Biochemist: Our target is the enterocin A immunity protein from *Bacillus*, or possibly one domain of it. Immunity proteins of this kind protect bacteria from bacteriocins. The two starting sequences are these.
Target: MKKSIIEMILSAISNNIPGKGLSNYLYQQIQQLTSKKDIDAFSAELKERVKNIGTASQFELVNLGTALYAAFSADREFKKGWIVDGYWDVYNKCNEANKAVLTGVSGW
Starting minibinder, 72 residues: SLSPLQAEQLRRFRGGARIMALAIIDQYRDGEISREKYDAHIAQLEKVVRERGSQFSDADVQSIIDMIRALQ

Computed backbone of the complex, before any changes:
């Protein structure tokens, strides 16, 4: 294992094909982040990615939205503060097809 | 916090819609967001549920959204 859990999650956001498989993978990996230090570090990485969505591809937007959903659905430790705003910002920047993918992987 | 009746009503939302509703409610009750932001989040939730939540009846959506919007 050459990458941290956080690095593996961020790599998956950037590189993996959107869908239910990625959603399950992200949820499983995010659940491994149990210490306050890891949770805070990952939250900061997600927040930075949301700040930079203006240059993100539609592919990356869907995967980022999937990770945000997985984070605020896991143990609720990620749900405080900015994360709902971040999810809406990502959702609203998705095109219509990818809005459907994002809500589909979240079971809407 | 939610009353038993309100909690039962919210359970009619499923999956992501329910989890998002709970997240919004929790942020408001914890003082993380203002009332104005809360109302904006609920409006966005309603829009997405009506557009994407094909398994929810109109009556359930209306009832649940009205209940959430009325929370103090």
């Amino acid at each position: 294992m050459k990458k941290s859990i956080i690095e593996m999650i961020l790599s998956a956001i950037s590189n993996n094909i959107p869908g239910k498989g990625l959603s399950n993978y992200l949820y499983q990996q995010i659940q491994q982040l149990t210490s306050k230090k890891d949770i805070d570090a990952f939250s900061a990485e997600l927040k930075e990615r949301v700040k930079n969505i203006g240059t993100a591809s539609q592919f990356e937007l869907v995967n980022l939205g999937t990770a945000l959903y997985a984070a605020f659905s896991a143990d609720r430790e990620f749900k405080k503060g900015w994360i709902v705003d971040g999810y809406w910002d990502v959702y609203n920047k998705c095109n219509e097809a990818n809005k459907a993918v994002l809500t589909g992987v979240s079971g809407w | 916090s939610l009353s038993p009746l309100q909690a039962e009503q919210l359970r009619r939302f499923r999956g992501g819609a329910r989890i998002m509703a709970l997240a919004i409610i929790d942020q408001y009750r914890d003082g993380e967001i203002s009332r104005e932001k809360y109302d904006a989040h609920i409006a966005q939730l309603e829009k997405v549920v009506r557009e994407r939540g094909s398994q929810f009846s109109d009556a359930d959506v209306q009832s649940i959204i009205d209940m959430i919007r009325a929370l103090q």
Where does the binder sit?

Structural biologist: Two binder helices lie against a largely aromatic surface. Binder Met20, on helix 1, packs on target Phe72, Val84, Tyr87, Trp88 and Trp108, while binder Val48, on helix 2, packs on Trp88, Tyr91 and Trp108. Charged pairs surround this core: binder Asp26 with target Arg76, Asp30 with Lys80, Lys37 with Asp85, and Arg52 with Glu96. Every structure and every effect we discuss is a model's output, and nobody has measured binding.

Biochemist: The first candidate carries Lys37Arg, on helix 2. What happens?

Structural biologist: Predicted binding is weaker, so the parent sequence stays. Lys37 both packs on target Asp85 and forms a salt bridge with it. Arg37 keeps the salt bridge but loses the packing. Since both side chains are positive, charge alone doesn't separate them; the lost packing may matter.

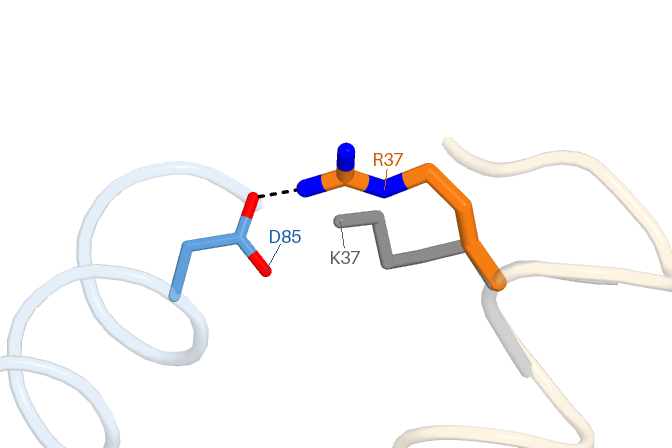
Close-up of Lys37Arg with target Asp85; the old side chain is gray, the new one orange and the target blue. These views use one predicted model apiece and draw its polar contacts as dashes; the text follows the consensus of the predictions, so the two can differ.

Biochemist: Next is Ile19Ala, on helix 1.

Structural biologist: The modelled interaction gets stronger, and Ala19 enters the parent sequence. Yet Ile19 packs on target Tyr69, Phe72 and Ser73, whereas Ala19 only grazes Phe72 and Ser73. Elsewhere, binder Phe13 gains packing on Thr103, but Gly16 loses a backbone hydrogen bond with Ser106. The contacts don't clearly explain the gain.

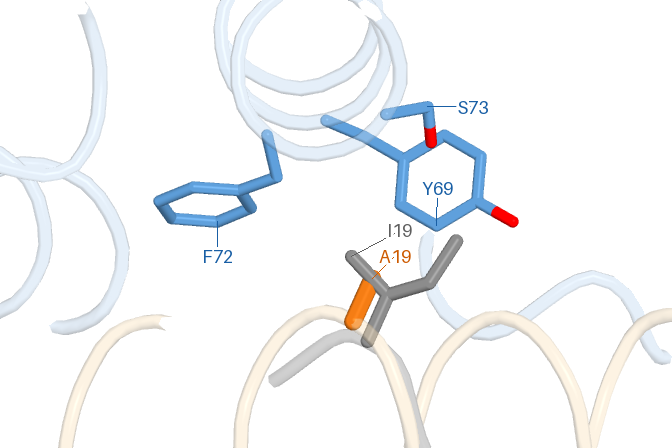
Close-up of Ile19Ala with target Tyr69, Phe72 and Ser73.

Biochemist: Phe13 now touches the target. What does Phe13Leu do?

Structural biologist: It is predicted to bind much worse, and the parent sequence stands. Phe13 packs on target Thr103; Leu13 has no lasting contact. Leucine is smaller and not aromatic, which may leave it unable to replace that packing.

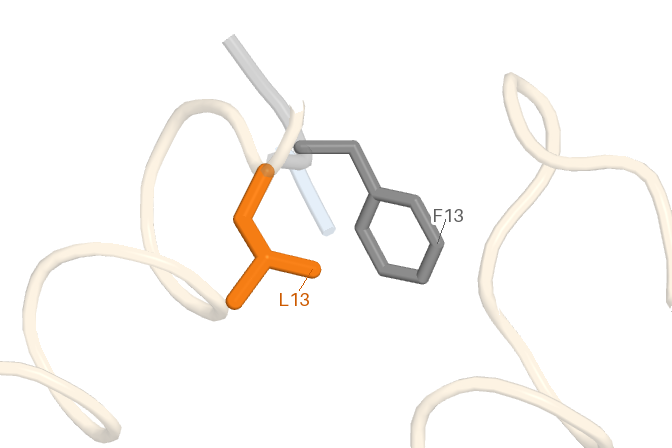
Close-up of Phe13Leu, with the old binder laid onto the new pose and no target residue close enough to be drawn.

Biochemist: One candidate pairs His41Tyr, on helix 2, with Gln55His, in a loop.

Structural biologist: The modelled interface deteriorates badly, and neither swap is kept. Tyr41 still packs on target Val84 and Asp85, adds Trp88, and hydrogen-bonds to Asp85. His55 merely brushes Trp108, where Gln55 had no steady contact. But the binder shifts, and Phe13 loses Thr103 while Ala23 loses Phe72. The local contacts don't explain the drop, nor can we say which swap drives it.

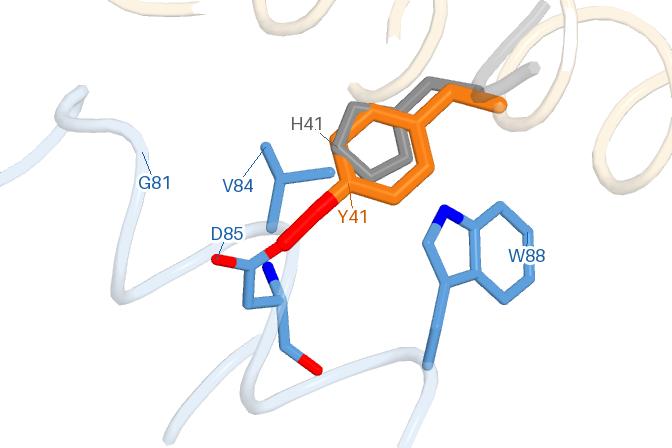
Close-up of His41Tyr with target Gly81, Val84, Asp85 and Trp88.

Biochemist: And Arg52His, further along helix 2?

Structural biologist: This swap is predicted to destabilize the complex strongly, so Arg52 remains. Arg52 forms a salt bridge with target Glu96, hydrogen-bonds to that residue's backbone, and packs on Thr103. His52 instead hydrogen-bonds to Tyr91 and packs on Lys99. Histidine is smaller and usually carries less positive charge, so it is probably a poorer partner for Glu96.

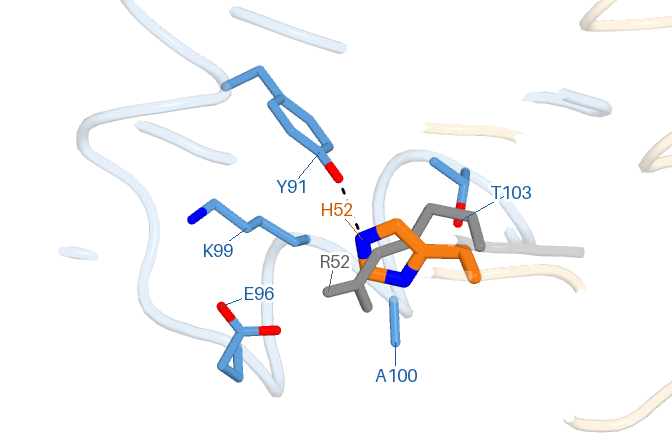
Close-up of Arg52His with target Tyr91, Glu96, Lys99, Ala100 and Thr103.

Biochemist: What about Leu45Phe, also on helix 2?

Structural biologist: Predicted binding is far weaker; the parent sequence is unchanged. Leu45 packs on target Trp88, but the model can't place Phe45 reliably, so its contacts can't be read. Phenylalanine's extra bulk may be hard to fit here.

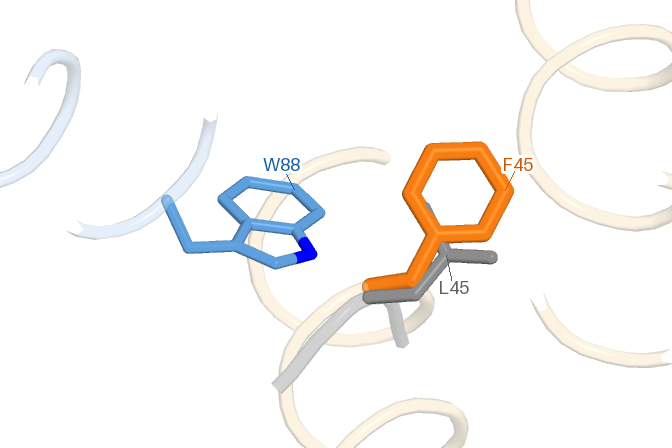
Close-up of Leu45Phe with target Trp88.

Biochemist: The next candidate returns to Lys37Arg, this time alongside Arg12Ile on helix 1.

Structural biologist: Predicted binding is essentially unchanged, and the pair isn't carried forward. Arg12 sits near target Lys20, a like charge; Ile12 packs on Gly104 instead. Arg37 keeps its salt bridge with Asp85 and hydrogen-bonds to the backbone of Gly81, but again loses its packing on Asp85. Gains and losses may cancel, though the pair can't tell us each swap's share.

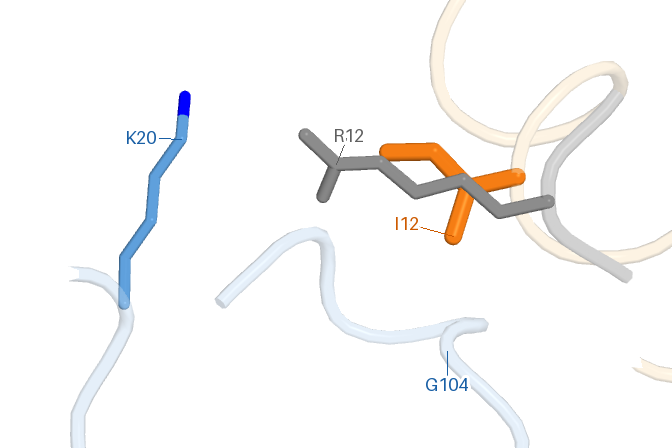
Close-up of Arg12Ile with target Lys20 and Gly104.

Biochemist: Now Gly16Phe, on helix 1, which puts a large side chain where there was none.

Structural biologist: The modelled interface improves, and Phe16 joins the parent sequence. Gly16 barely reaches target Tyr69, while Phe16 packs on Tyr69, Tyr87 and Thr103. An aromatic side chain plausibly suits this partly aromatic patch. One cost is that binder Asp26 loses its salt bridge with Arg76.

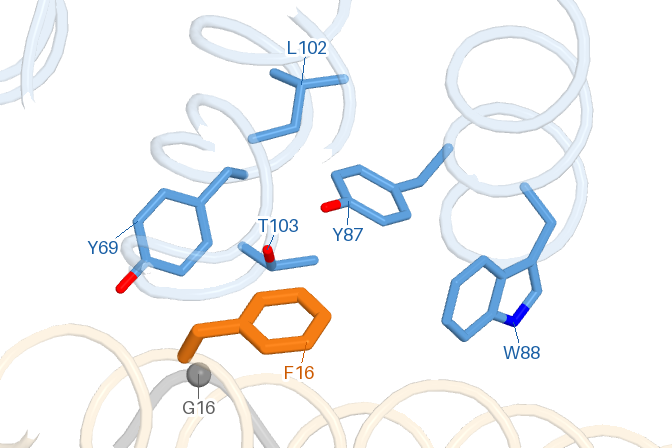
Close-up of Gly16Phe with target Tyr69, Tyr87, Trp88, Leu102 and Thr103.

Biochemist: Does that position need an aromatic? Consider Phe16Thr.

Structural biologist: The model sees no real difference, so Phe16 stays by default. Thr16 keeps packing on target Tyr69 and Thr103 but gives up Tyr87. In exchange, its side chain hydrogen-bonds to the backbone of Thr103, and binder Asp26 regains its salt bridge with Arg76. Polar contacts may offset the lost aromatic packing.

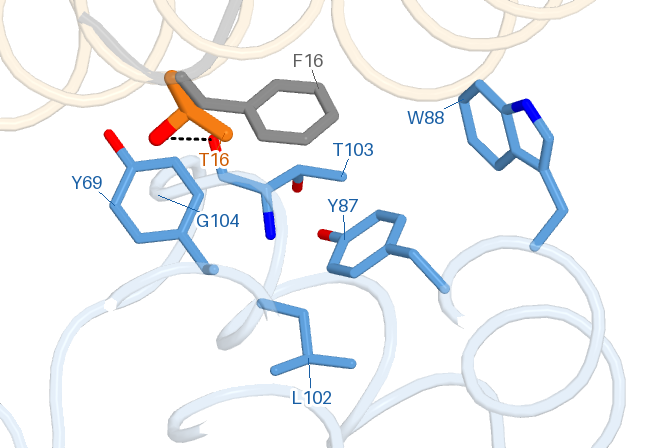
Close-up of Phe16Thr with target Tyr69, Tyr87, Trp88, Leu102, Thr103 and Gly104.

Biochemist: Back to helix 2 for His41Ile, made alone.

Structural biologist: The modelled interaction gets much weaker, and His41 is retained. His41 packs on target Val84 and Asp85; Ile41 has no steady contact, and the binder takes up a different pose. Isoleucine is nonpolar, so it may be poorly suited to a place beside charged Asp85.

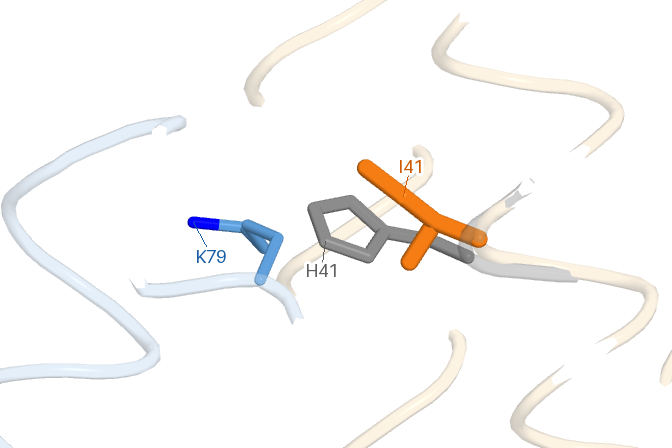
Close-up of His41Ile with target Lys79, the old binder laid onto the new pose.

Biochemist: Then a double: Ala23Ile on helix 1 and Lys37Tyr on helix 2.

Structural biologist: The candidate is predicted to bind far worse, leaving the parent sequence in place. Ala23 packs on target Phe72, and Lys37 packs on and pairs with Asp85. Neither new side chain has a dependable position. Tyrosine lacks lysine's positive charge, which may hurt opposite Asp85, but the effect of Ala23Ile can't be separated out.

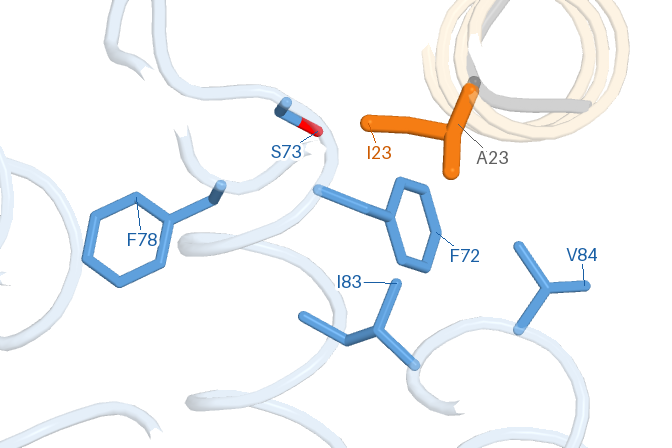
Close-up of Ala23Ile with target Phe72, Ser73, Phe78, Ile83 and Val84, the variant laid onto the earlier design's pose.

Biochemist: Phe13Leu comes back with Gln27Asn, both on helix 1.

Structural biologist: Together they are predicted to destabilize the complex severely, and both are dropped. Leu13 loses the packing of Phe13 on target Thr103 and Val105. Asn27 still packs on Lys80, and its side chain hydrogen-bonds to the backbones of Lys80 and Gly81. The loss of aromatic packing at 13 is a likely contributor, as Phe13Leu alone also did poorly, but the share of Gln27Asn is unknown.

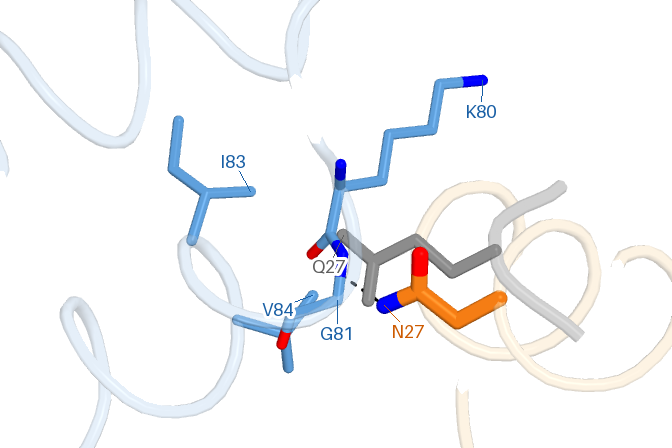
Close-up of Gln27Asn with target Lys80, Gly81, Ile83 and Val84.

Biochemist: Position 16 again: Phe16Tyr, together with its neighbour, Ala17Gly.

Structural biologist: Predicted binding is stronger, and both swaps enter the parent sequence. Tyr16 keeps the packing on target Tyr69, Tyr87 and Thr103, adds Leu102, and hydrogen-bonds to Tyr87. Tyrosine's hydroxyl may help, since phenylalanine has none. Residue 17 has no steady target contact before or after, but without a separate test its part stays open.

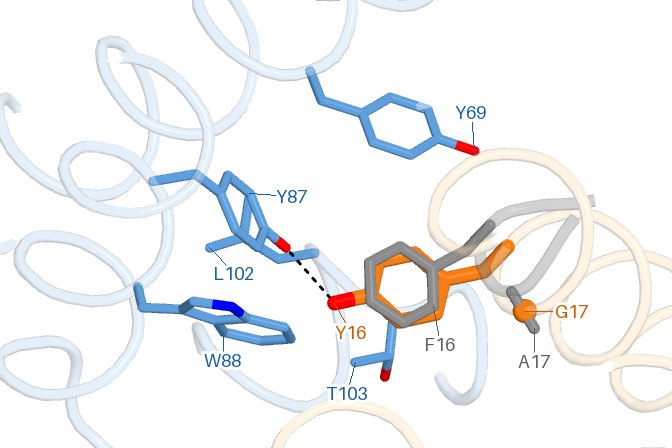
Close-up of Phe16Tyr and Ala17Gly with target Tyr69, Tyr87, Trp88, Leu102 and Thr103.

Biochemist: What if that residue becomes charged, as in Tyr16Arg?

Structural biologist: The modelled interface deteriorates sharply, so Tyr16 holds its place. Arg16 packs on target Tyr69, Leu102, Thr103 and Trp108, and its side chain hydrogen-bonds to the backbone of Leu102, but all contact with Tyr87 goes. Nearby, Gln9, Arg12 and Phe13 lose their contacts with Val105, Gly104 and Thr103. A charged, non-aromatic side chain is probably a poor substitute here.

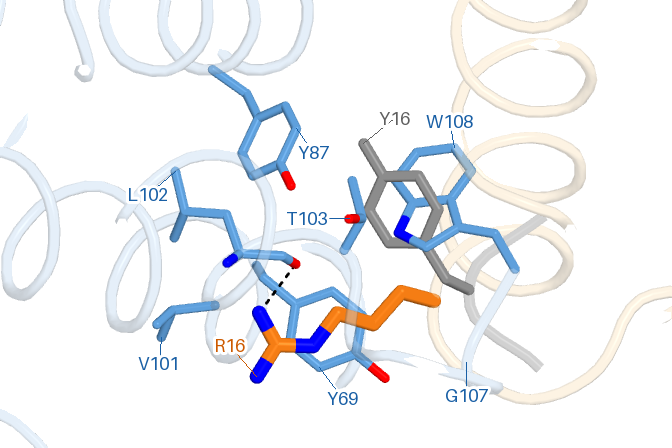
Close-up of Tyr16Arg with target Tyr69, Tyr87, Val101, Leu102, Thr103, Gly107 and Trp108.

Biochemist: Now the loop residue after helix 2, with Gln55Arg.

Structural biologist: Predicted binding is much weaker, and Gln55 stays. It packs on target Val105, whereas Arg55 only skims Trp108. The contacts of binder Gln9, Arg12 and Phe13 with the 103–105 stretch vanish too. Arginine's charge may fit badly beside nonpolar Val105.

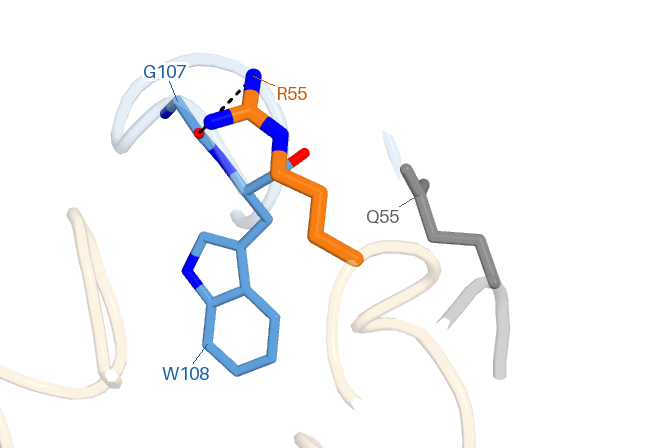
Close-up of Gln55Arg with target Gly107 and Trp108, the old binder laid onto the new pose.

Biochemist: Another double on helix 2: Lys37Gly and His41Lys.

Structural biologist: The pair is predicted to bind far worse, and the parent sequence survives intact. Gly37 loses both the packing and the salt bridge with target Asp85. Lys41 forms its own salt bridge there, but gives up His41's packing on Val84 and Asp85 and its hydrogen bond to Trp88. One charge pair seems not to make up for the rest, though the swaps' effects remain entangled.

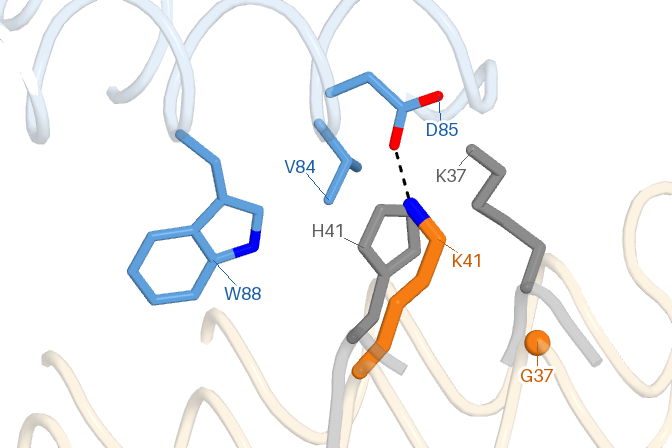
Close-up of His41Lys and Lys37Gly with target Val84, Asp85 and Trp88.

Biochemist: And Val48Lys on helix 2, combined with Phe56Leu in the loop?

Structural biologist: The modelled interaction collapses to a far weaker one, and neither is adopted. Val48 packs on target Trp88 and Tyr91, and Phe56 on Val105; the replacements can't be placed with confidence. Putting lysine's charge against two aromatics is a plausible problem, but Phe56Leu may contribute as well.

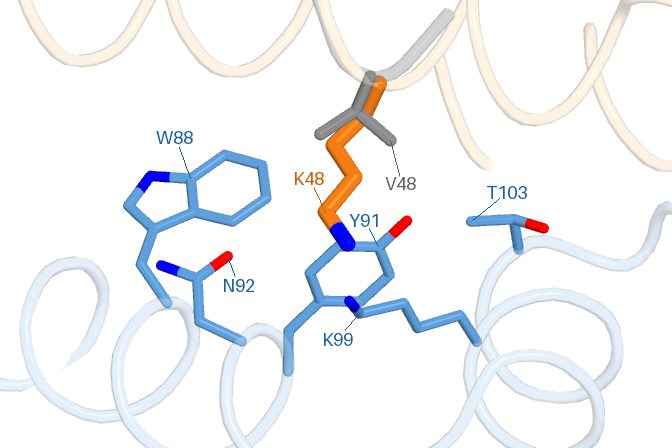
Close-up of Val48Lys with target Trp88, Tyr91, Asn92, Lys99 and Thr103, the variant laid onto the earlier design's pose.

Biochemist: Gln55 once more, now as Gln55Gly.

Structural biologist: The swap is predicted to weaken binding greatly, and Gln55 is kept. Gly55 has no side chain to pack on target Val105, which may be part of the reason. As with Gln55Arg, binder Gln9, Arg12 and Phe13 lose their contacts with the 103–105 stretch.

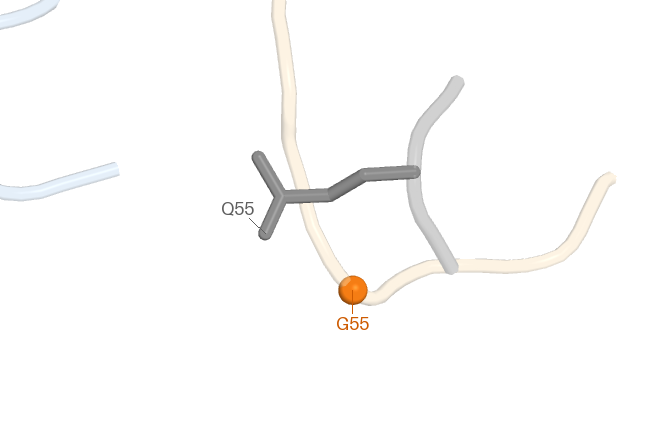
Close-up of Gln55Gly, with the old binder laid onto the new pose and no target residue close enough to be drawn.

Biochemist: Which sequence stands at the end?

Structural biologist: The one carrying Gly16Tyr, Ala17Gly and Ile19Ala relative to the start. It is predicted to bind far better than the starting design.
Final binder: SLSPLQAEQLRRFRGYGRAMALAIIDQYRDGEISREKYDAHIAQLEKVVRERGSQFSDADVQSIIDMIRALQ

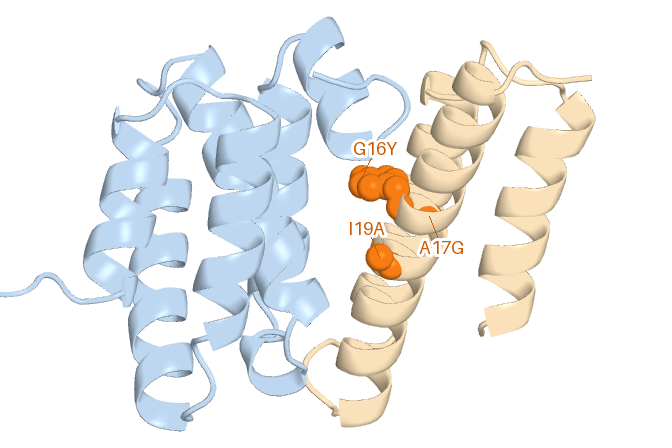
The whole final complex, with the target pale blue, the binder pale orange and the side chains that differ from the start as orange spheres.

Biochemist: So what does this target want from a binder?

Structural biologist: On helix 1, the predictions favor a side chain at 16 that fills the patch around target Tyr69 and Thr103. Phenylalanine and threonine score alike, tyrosine does better alongside Ala17Gly, and arginine does badly. Position 13 favors phenylalanine over leucine, and 19 favors small alanine over isoleucine, for reasons the contacts leave unclear.

On helix 2, keep Lys37 facing target Asp85: arginine is worse alone and neutral beside Arg12Ile, while tyrosine and glycine appear only in poor doubles. Keep His41, since isoleucine alone fails and tyrosine and lysine fail in company. Arg52 suits Glu96 better than histidine does. Leu45 beats phenylalanine against Trp88, and Val48 looks best left nonpolar, though its only test was shared with Phe56Leu.

In the loop, Gln55 outperforms both arginine and glycine. The predictions advise against extra bulk at 45, charge at 16 or 55, and trusting a new local contact by itself: several candidates gain one and are still predicted to bind much worse.